# Tuning an antibody against a DUF1330 protein

The surface this antibody Fv covers is built from two helical stretches, the edge of a sheet and adjoining loops. It belongs to a DUF1330 domain-containing protein from Gammaproteobacteria and mixes acidic side chains with aromatic rings and an arginine.

Target: MAAYAIVDVHIFDIADYLDYQQALGPLLREAGARYLARGGEFEVFAGHMQPERLIILEFPSHDRLRQFFQGDDYQALLPQQEACCRACVIGVSGLPEPTLP

Starting antibody: VH: DVQLQESGPSLVKPSQTLSLTCSVTGDSIYIRQWSWIRKFPGNRLEYMGFVSYDGEATYNPSLKSRISITRDTSKNQYYLDLNSVTTEDTATYYCANRSLRYWGQGTLVTVSA VL: DIVLTQSPATLSVTPGNSVSLSCRASQSIAKNLHWYQQKSHESPRLLIKYGTNLFSGIPSRFSGSGSGTDFTLSINSVETEDFGMYFCQQAYSLPYTFGGGTKLEIK

Predicted complex (target, then binder):
Amino acid sequence: MAAYAIVDVHIFDIADYLDYQQALGPLLREAGARYLARGGEFEVFAGHMQPERLIILEFPSHDRLRQFFQGDDYQALLPQQEACCRACVIGVSGLPEPTLP
Amino acid sequence: DVQLQESGPSLVKPSQTLSLTCSVTGDSIYIRQWSWIRKFPGNRLEYMGFVSYDGEATYNPSLKSRISITRDTSKNQYYLDLNSVTTEDTATYYCANRSLRYWGQGTLVTVSA
Amino acid sequence: DIVLTQSPATLSVTPGNSVSLSCRASQSIAKNLHWYQQKSHESPRLLIKYGTNLFSGIPSRFSGSGSGTDFTLSINSVETEDFGMYFCQQAYSLPYTFGGGTKLEIK
Repeated sequence: MAAYAIVDVHIFDIADYLDYQQALGPLLREAGARYLARGGEFEVFAGHMQPERLIILEFPSHDRLRQFFQGDDYQALLPQQEACCRACVIGVSGLPEPTLP
Repeated sequence: DVQLQESGPSLVKPSQTLSLTCSVTGDSIYIRQWSWIRKFPGNRLEYMGFVSYDGEATYNPSLKSRISITRDTSKNQYYLDLNSVTTEDTATYYCANRSLRYWGQGTLVTVSA
Repeated sequence: DIVLTQSPATLSVTPGNSVSLSCRASQSIAKNLHWYQQKSHESPRLLIKYGTNLFSGIPSRFSGSGSGTDFTLSINSVETEDFGMYFCQQAYSLPYTFGGGTKLEIK
């Protein structure tokens, strides 16, 4: 059952953010994550949300998502992330999918 | 690209406030984090603190009672104020972004009677 | 504060030879270590980010290695423009701190 990380990020320094993305990419791949949305256009249809840059990542399971964000490799990148951007990250479990014929 | 230039007095008397300005060109200061660093005689470098995109500052605890870092987004400048200086504050002062990728040229400030 | 200890304090080398500069952290900082070069009357110049990442525009004779507490800056075939001071800096926790520096000099 897939799980999703929903990320809202504000970039302070684009050059440092690109360096951060290069460090983050291999870790995401090793965790089995893939991008579903990566900074595309967005619209707010209701409510008071004011996102800046939205990212949606799919993980194989909520346990894998949790292990990634609580893991040592991701935690070791937080000093680098904090120097280039502000990020809000939430994880949400997906629905069970039926087995397809 | 991003350029930083320090300005201010080169001589300050003990007990006075050392005040420096960093002028930033090629970028808007409200979208980055901006820091001050100093280099003492003998090549010891000290990270003094930074001001964040929202105007809040974080200081080296060794300086927290004497230091103020502020900004003026309309002038694209940020500032260092260091109170109650002594001869031990004699150093070359640098402005830089938080990640220390961009540096100013540095300005020597001597604290002497 | 995290203490960075650089060694040696001075390193004399003949141009064309290779050298290694050491930086040791008082606790693990993972890969959150940067290397700078500073020549007389100049501001610091970023060489290596995050232990191993060569900064844009820096010659490939510079390289970094290490993680955790022990870090090394290597210069293959030192050139005359390489002489000066070298500093390591940790970006793991605030306040950021610097090593005491290594002076690279001719001979």

All structures and binding effects here are computed, not measured. H: and L: mark the antibody's heavy and light chains, each numbered sequentially, and unprefixed residues belong to the target.

1. What happens on changing H:serine 99 to arginine and L:tyrosine 92 to phenylalanine? The serine hydrogen-bonds to Asp16, while the tyrosine grazes Pro79. Predicted affinity decreases sharply, and no reliable pose emerges. Arginine may be too long for this spot, though either mutation could be responsible.

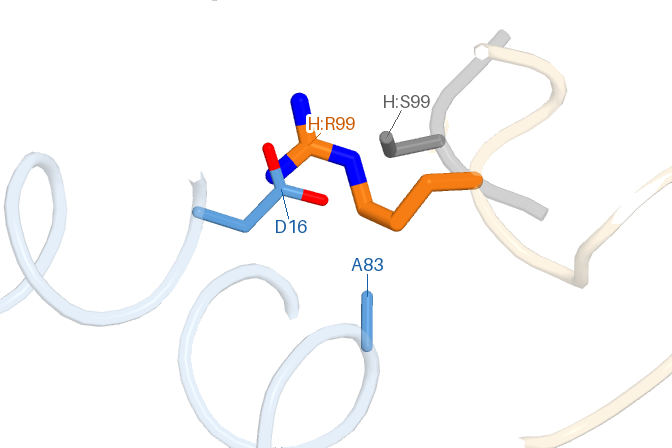
H:serine 99 to arginine near Asp16 and Ala83, with the old side chain gray, the new one orange and target residues blue. Here and below, any dashes link polar atoms that lie close in one sampled model; the text follows the consensus of the predictions, so the two can differ.

2. How about L:tyrosine 92 to proline with L:tyrosine 96 to histidine? These rings just brush Pro79 and Ala83, respectively. The result is a large predicted loss and an uncertain binding mode, which such light contacts do not explain.

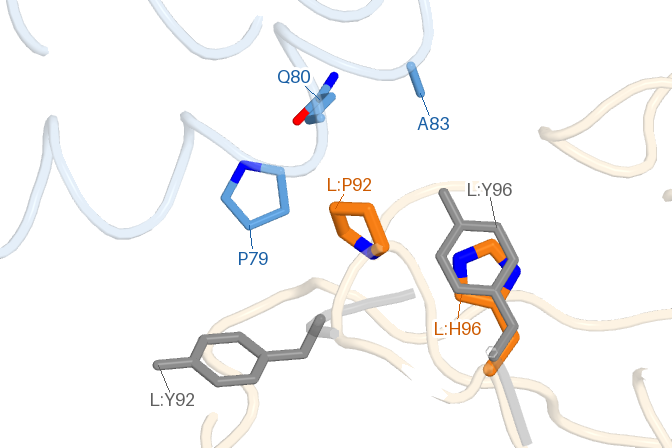
L:tyrosine 92 to proline and L:tyrosine 96 to histidine, with Pro79, Gln80 and Ala83.

3. And L:tyrosine 92 to phenylalanine with L:tyrosine 96 to arginine, at those same marginal contacts? Predicted affinity again decreases steeply, with no dependable pose. L:Tyr96 may help support the neighboring loops, but it is never changed alone.

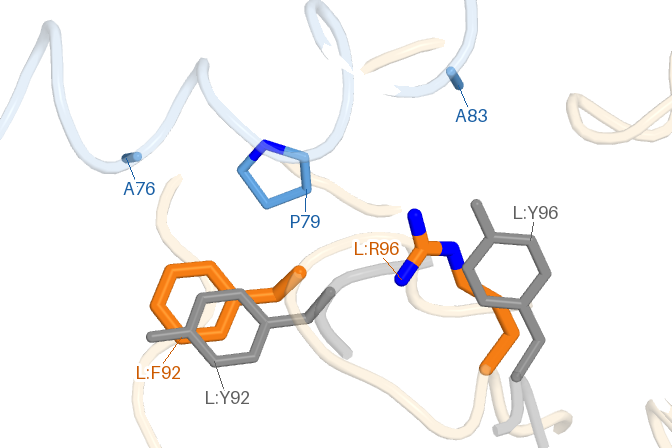
L:tyrosine 92 to phenylalanine and L:tyrosine 96 to arginine, with Ala76, Pro79 and Ala83.

4. What about H:glutamine 33 to methionine and H:arginine 98 to tryptophan? Both original residues hydrogen-bond to the Glu82 backbone, with the glutamine resting on Phe12 and the arginine on Ala83. A large predicted loss follows, and the antibody cannot be placed with confidence. The bulkier, greasier pair probably cannot reproduce those polar contacts.

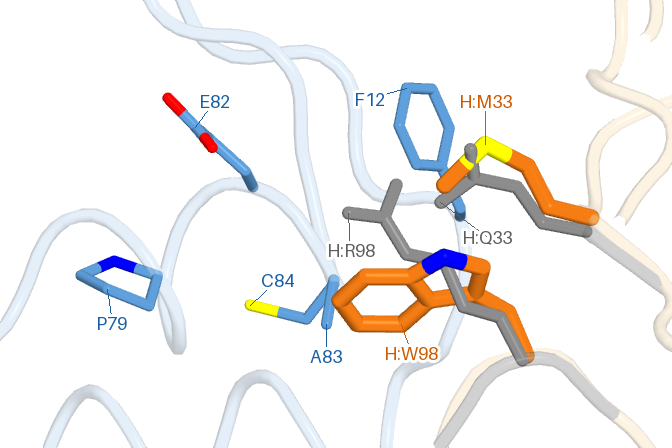
H:arginine 98 to tryptophan and H:glutamine 33 to methionine, overlaid on the earlier pose near Phe12, Glu82 and Ala83.

5. What comes of H:alanine 57 to threonine and L:asparagine 53 to threonine? Neither position touches the target consistently. Predicted affinity is essentially unchanged. Both threonines stay clear too, although H:Arg101 adds packing against Asp16. The starting design remains the best so far.

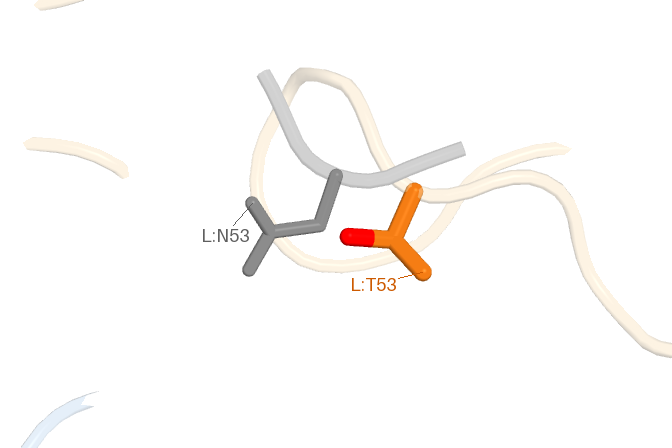
L:asparagine 53 to threonine, with no target residue close enough to draw.

6. What if we take H:asparagine 97 to arginine and H:tyrosine 102 to arginine? The asparagine hydrogen-bonds to Asp13, which the tyrosine only skims. Predicted affinity decreases greatly, leaving no trustworthy pose. Despite the acids nearby, two more long, positive side chains may crowd this arginine-rich loop.

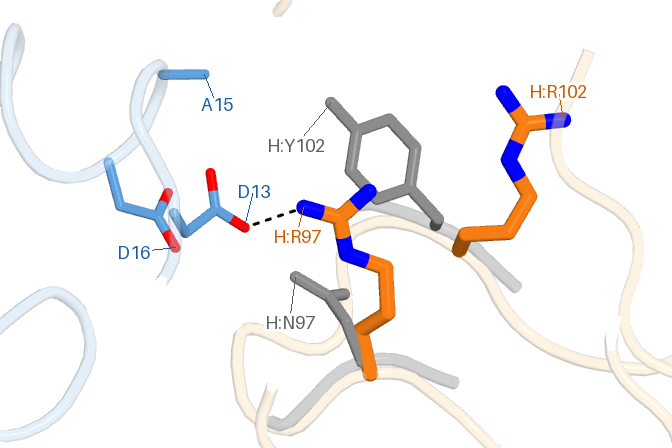
H:asparagine 97 to arginine and H:tyrosine 102 to arginine, with Asp13, Ala15 and Asp16.

7. How does H:arginine 32 to glycine fare alongside L:tyrosine 92 to leucine? The arginine forms a salt bridge with Asp13, and the tyrosine grazes Pro79. Predicted affinity increases, making this the best design so far. H:Gly32 brushes Phe12, L:Leu92 brushes Pro79, and H:Ile31 now packs against His10. Glycine may let its loop settle closer, though the credit cannot be divided.

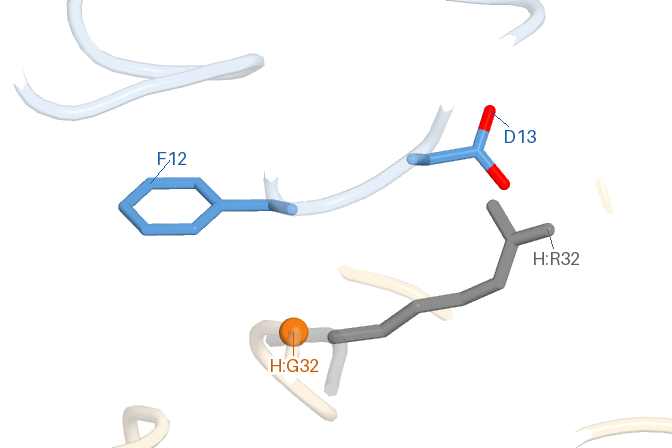
H:arginine 32 to glycine, with Phe12 and Asp13.

8. What follows from H:isoleucine 31 to alanine and H:glutamine 33 to glutamate? These residues currently lean on His10 and Phe12, respectively. The pair brings a predicted gain and is carried forward. H:Ala31 hydrogen-bonds to His10 through its backbone, while H:Glu33 keeps the Phe12 contact and forms a salt bridge with Arg86. H:Tyr102 also packs on Asp13, and L:Asn32 on Pro79. The new charge pairing is a plausible contributor.

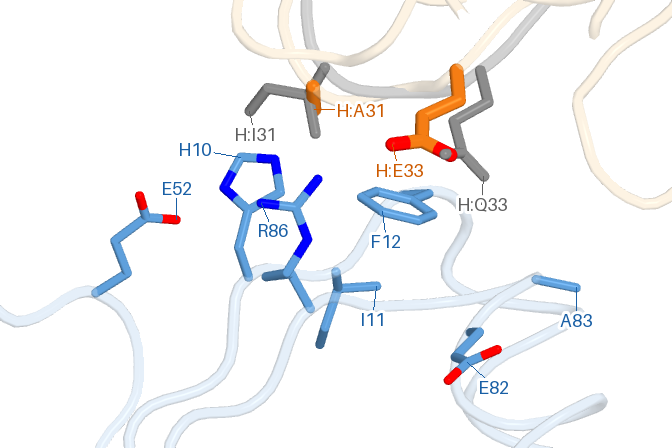
H:isoleucine 31 to alanine and H:glutamine 33 to glutamate, with His10, Phe12, Arg86 and their neighbors.

9. What does L:leucine 92 to histidine do alone? The leucine makes only glancing contact with Pro79. Predicted affinity decreases. Histidine touches Pro79 just as lightly, but H:Tyr102 stops packing on Asp13, so the effect may be indirect.

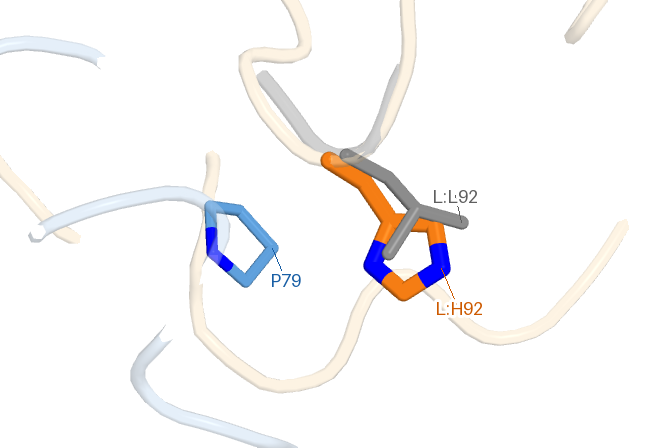
L:leucine 92 to histidine, beside Pro79.

10. How about H:tyrosine 53 to phenylalanine with H:serine 99 to lysine? The tyrosine lies against His10, Phe12 and Arg86, and the serine bonds to Asp16. The predicted loss is large, with no convincing pose. As in variant 1, a long, positive side chain may not fit in place of H:Ser99.

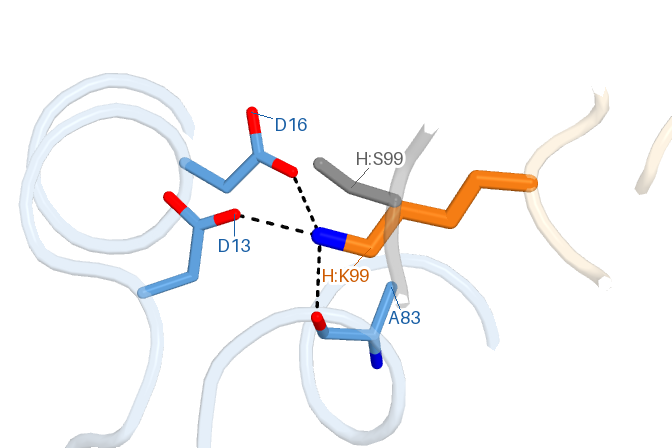
H:serine 99 to lysine, with Asp13, Asp16 and Ala83.

11. What happens with H:alanine 31 to isoleucine and H:arginine 101 to serine? The alanine's backbone bonds to His10, while the arginine packs on Ala15 and Asp16 and forms salt bridges with Asp16 and Asp19. Predicted affinity decreases sharply. H:Ile31 packs on Phe12, H:Ser101 makes no lasting contact, H:Tyr102 lets go of Asp13, and L:Asn32 no longer packs on Pro79. Since earlier designs tolerate isoleucine, the missing salt bridges are the likelier cause.

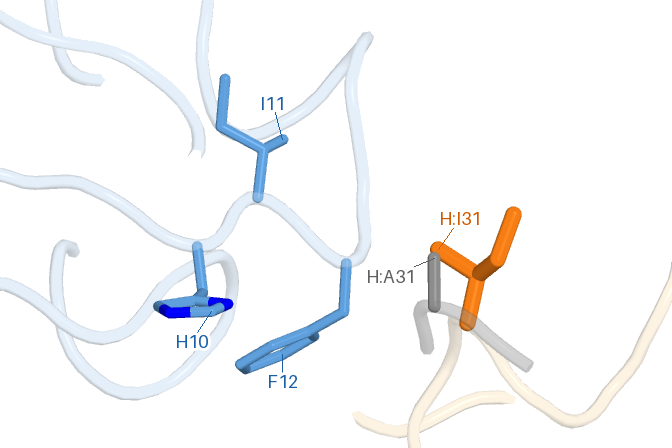
H:alanine 31 to isoleucine, with His10, Ile11 and Phe12.

12. And H:tyrosine 102 to histidine? The tyrosine both packs against Asp13 and hydrogen-bonds to it. This variant shows a predicted loss. Histidine hardly reaches the aspartate, suggesting that tyrosine's length and hydroxyl matter here.

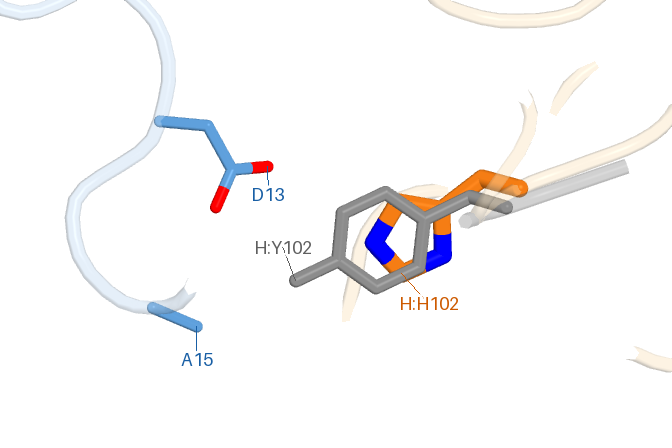
H:tyrosine 102 to histidine, with Asp13 and Ala15.

13. What about H:alanine 31 to proline with L:phenylalanine 55 to histidine? The alanine has its backbone bond to His10, and the phenylalanine has no steady target partner. Predicted affinity increases, and both mutations join the best design so far. H:Pro31 packs against Glu52, L:His55 stays out of contact, and H:Arg101 gains a salt bridge with Asp13. Proline may stiffen its loop usefully, though the histidine could contribute indirectly.

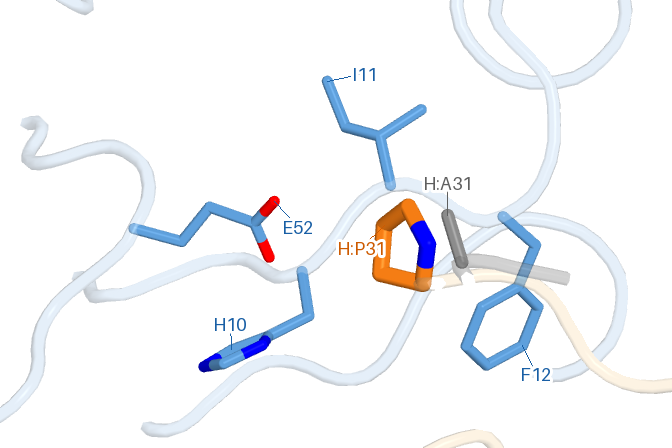
H:alanine 31 to proline, with His10, Ile11, Phe12 and Glu52.

14. What if we change H:arginine 101 to proline and L:tyrosine 50 to arginine? H:Arg101 now pairs with Asp13, Asp16 and Asp19 and rests on Ala15, while the tyrosine packs against Gln80. A large predicted loss results, and the pose becomes uncertain. Proline cannot form those salt bridges, which may be explanation enough, but the other mutation could also hurt.

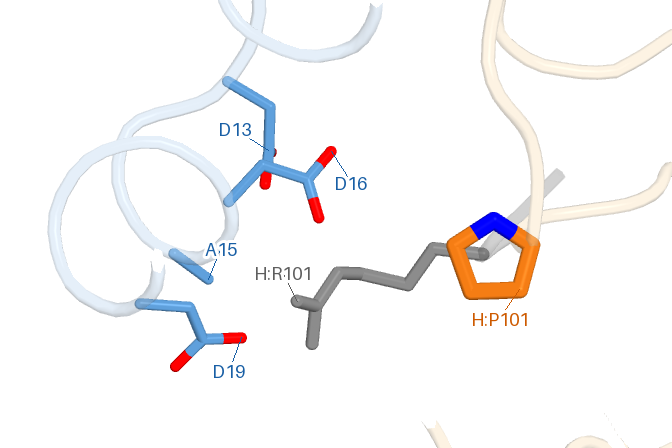
H:arginine 101 to proline, overlaid on the earlier pose near Asp13, Ala15, Asp16 and Asp19.

15. How does L:glycine 51 to alanine fare? The glycine has no regular contact with the target. Predicted affinity holds about level. The added methyl group finds no partner either, and the mutation is not kept.

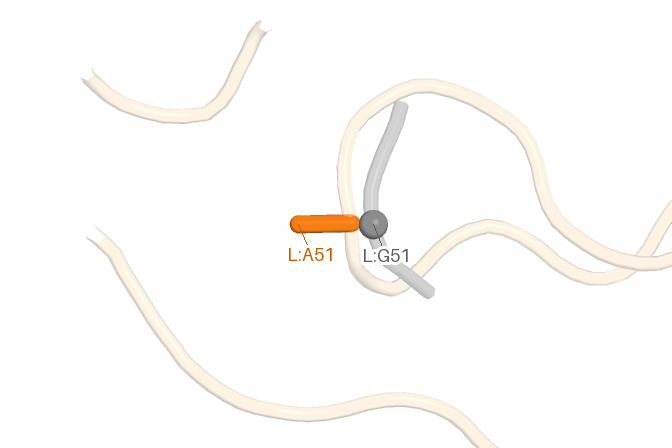
L:glycine 51 to alanine, with no target residue within drawing range.

16. What does H:aspartate 54 to arginine do? The aspartate forms a salt bridge with Arg86. The reversal gives a predicted gain and becomes the best design so far. H:Arg54 makes no steady contact, H:Ser52 loses its hydrogen bond to Arg86, and H:Arg98 sits near that like charge. Meanwhile, H:Tyr30 packs on His10 and the H:Pro31 backbone bonds to it. A shift toward His10 may outweigh the losses, but the contacts do not settle the question.

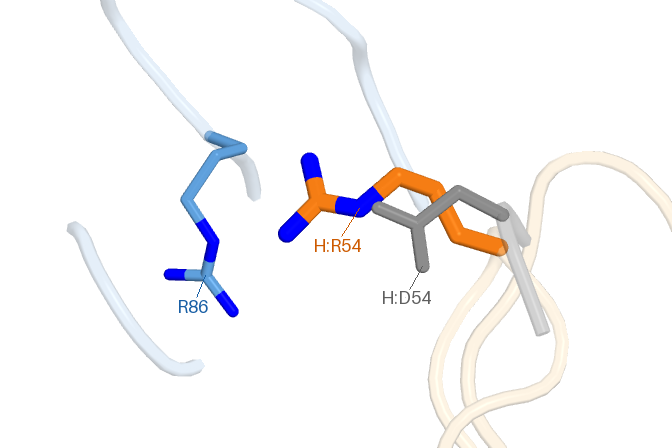
H:aspartate 54 to arginine, beside Arg86.

17. What about H:tyrosine 53 to phenylalanine by itself? The ring packs against His10, Phe12 and Arg86. Predicted affinity barely moves, and tyrosine stays. Phenylalanine keeps all three contacts, and H:Asn97 gains a hydrogen bond to Asp16. The hydroxyl seems dispensable, which points to the lysine in variant 10, albeit on a different background.

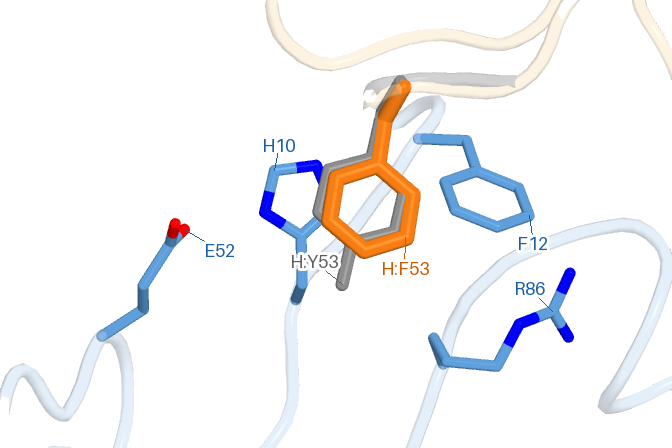
H:tyrosine 53 to phenylalanine, with His10, Phe12, Glu52 and Arg86.

18. What comes of H:proline 31 to serine and H:serine 99 to glycine? The proline's backbone bonds to His10, and the serine bonds to Asp16. Predicted affinity decreases steeply. H:Ser31 keeps the backbone bond, but H:Gly99 merely grazes Ala83. H:Tyr30 comes off His10 and H:Arg101 off Ala15 and Asp19, although L:Lys49 gains a salt bridge with Asp16. Both loops may have loosened.

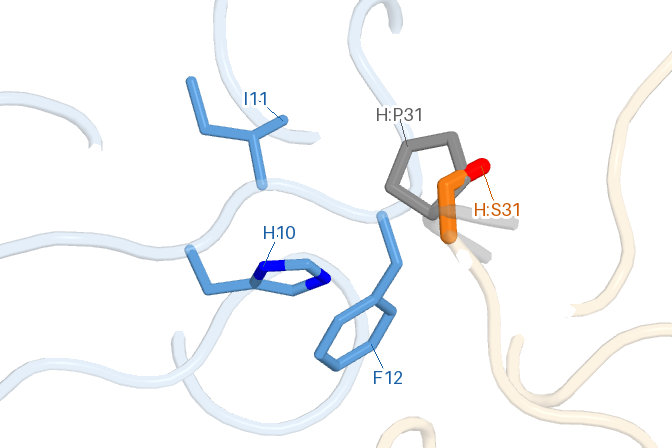
H:proline 31 to serine, with His10, Ile11 and Phe12.

The best design overall is variant 16, with a confidently modelled interface and a large predicted gain over the start. It carries H:Pro31, H:Gly32, H:Glu33, H:Arg54, L:His55 and L:Leu92.

Final antibody: VH: DVQLQESGPSLVKPSQTLSLTCSVTGDSIYPGEWSWIRKFPGNRLEYMGFVSYRGEATYNPSLKSRISITRDTSKNQYYLDLNSVTTEDTATYYCANRSLRYWGQGTLVTVSA VL: DIVLTQSPATLSVTPGNSVSLSCRASQSIAKNLHWYQQKSHESPRLLIKYGTNLHSGIPSRFSGSGSGTDFTLSINSVETEDFGMYFCQQALSLPYTFGGGTKLEIK

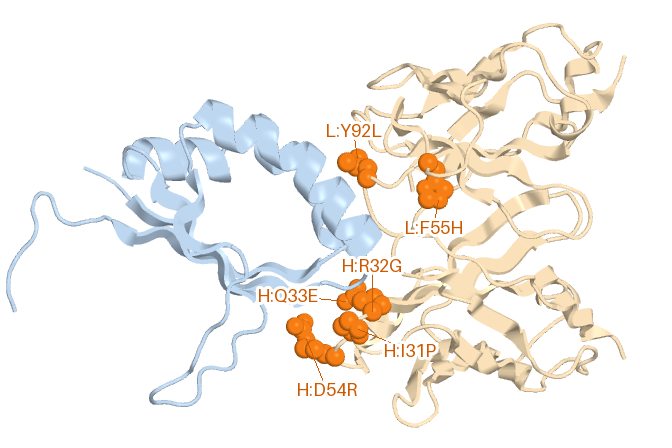
The final complex, with the target pale blue, the antibody pale orange and side chains that differ from the start as orange spheres.

Against this target, the predictions favor meeting the acidic patch with precisely placed partners: H:Arg101 for Asp16 and Asp19, L:Lys49 for Asp19, and the hydroxyls of H:Ser99 and H:Tyr102 for Asp16 and Asp13. Around His10, Phe12 and Arg86, they favor H:Tyr30, a compact H:Pro31 and H:Gly32, an acidic H:Glu33 and an aromatic ring at H:53. The other helical stretch is held by H:Arg98 at Glu82 and Ala83, L:Tyr50 at Gln80 and L:Asn32 at Pro79.

The predictions argue against histidine at H:102 or L:92. With less certainty, since these mutations come only in pairs, they also discourage replacing H:Arg98, H:Ser99, H:Arg101 or L:Tyr96, or adding positive charge at H:97 and H:102. Not every salt bridge needs protecting: those from H:32 and H:54 both disappear in variants with higher predicted affinity.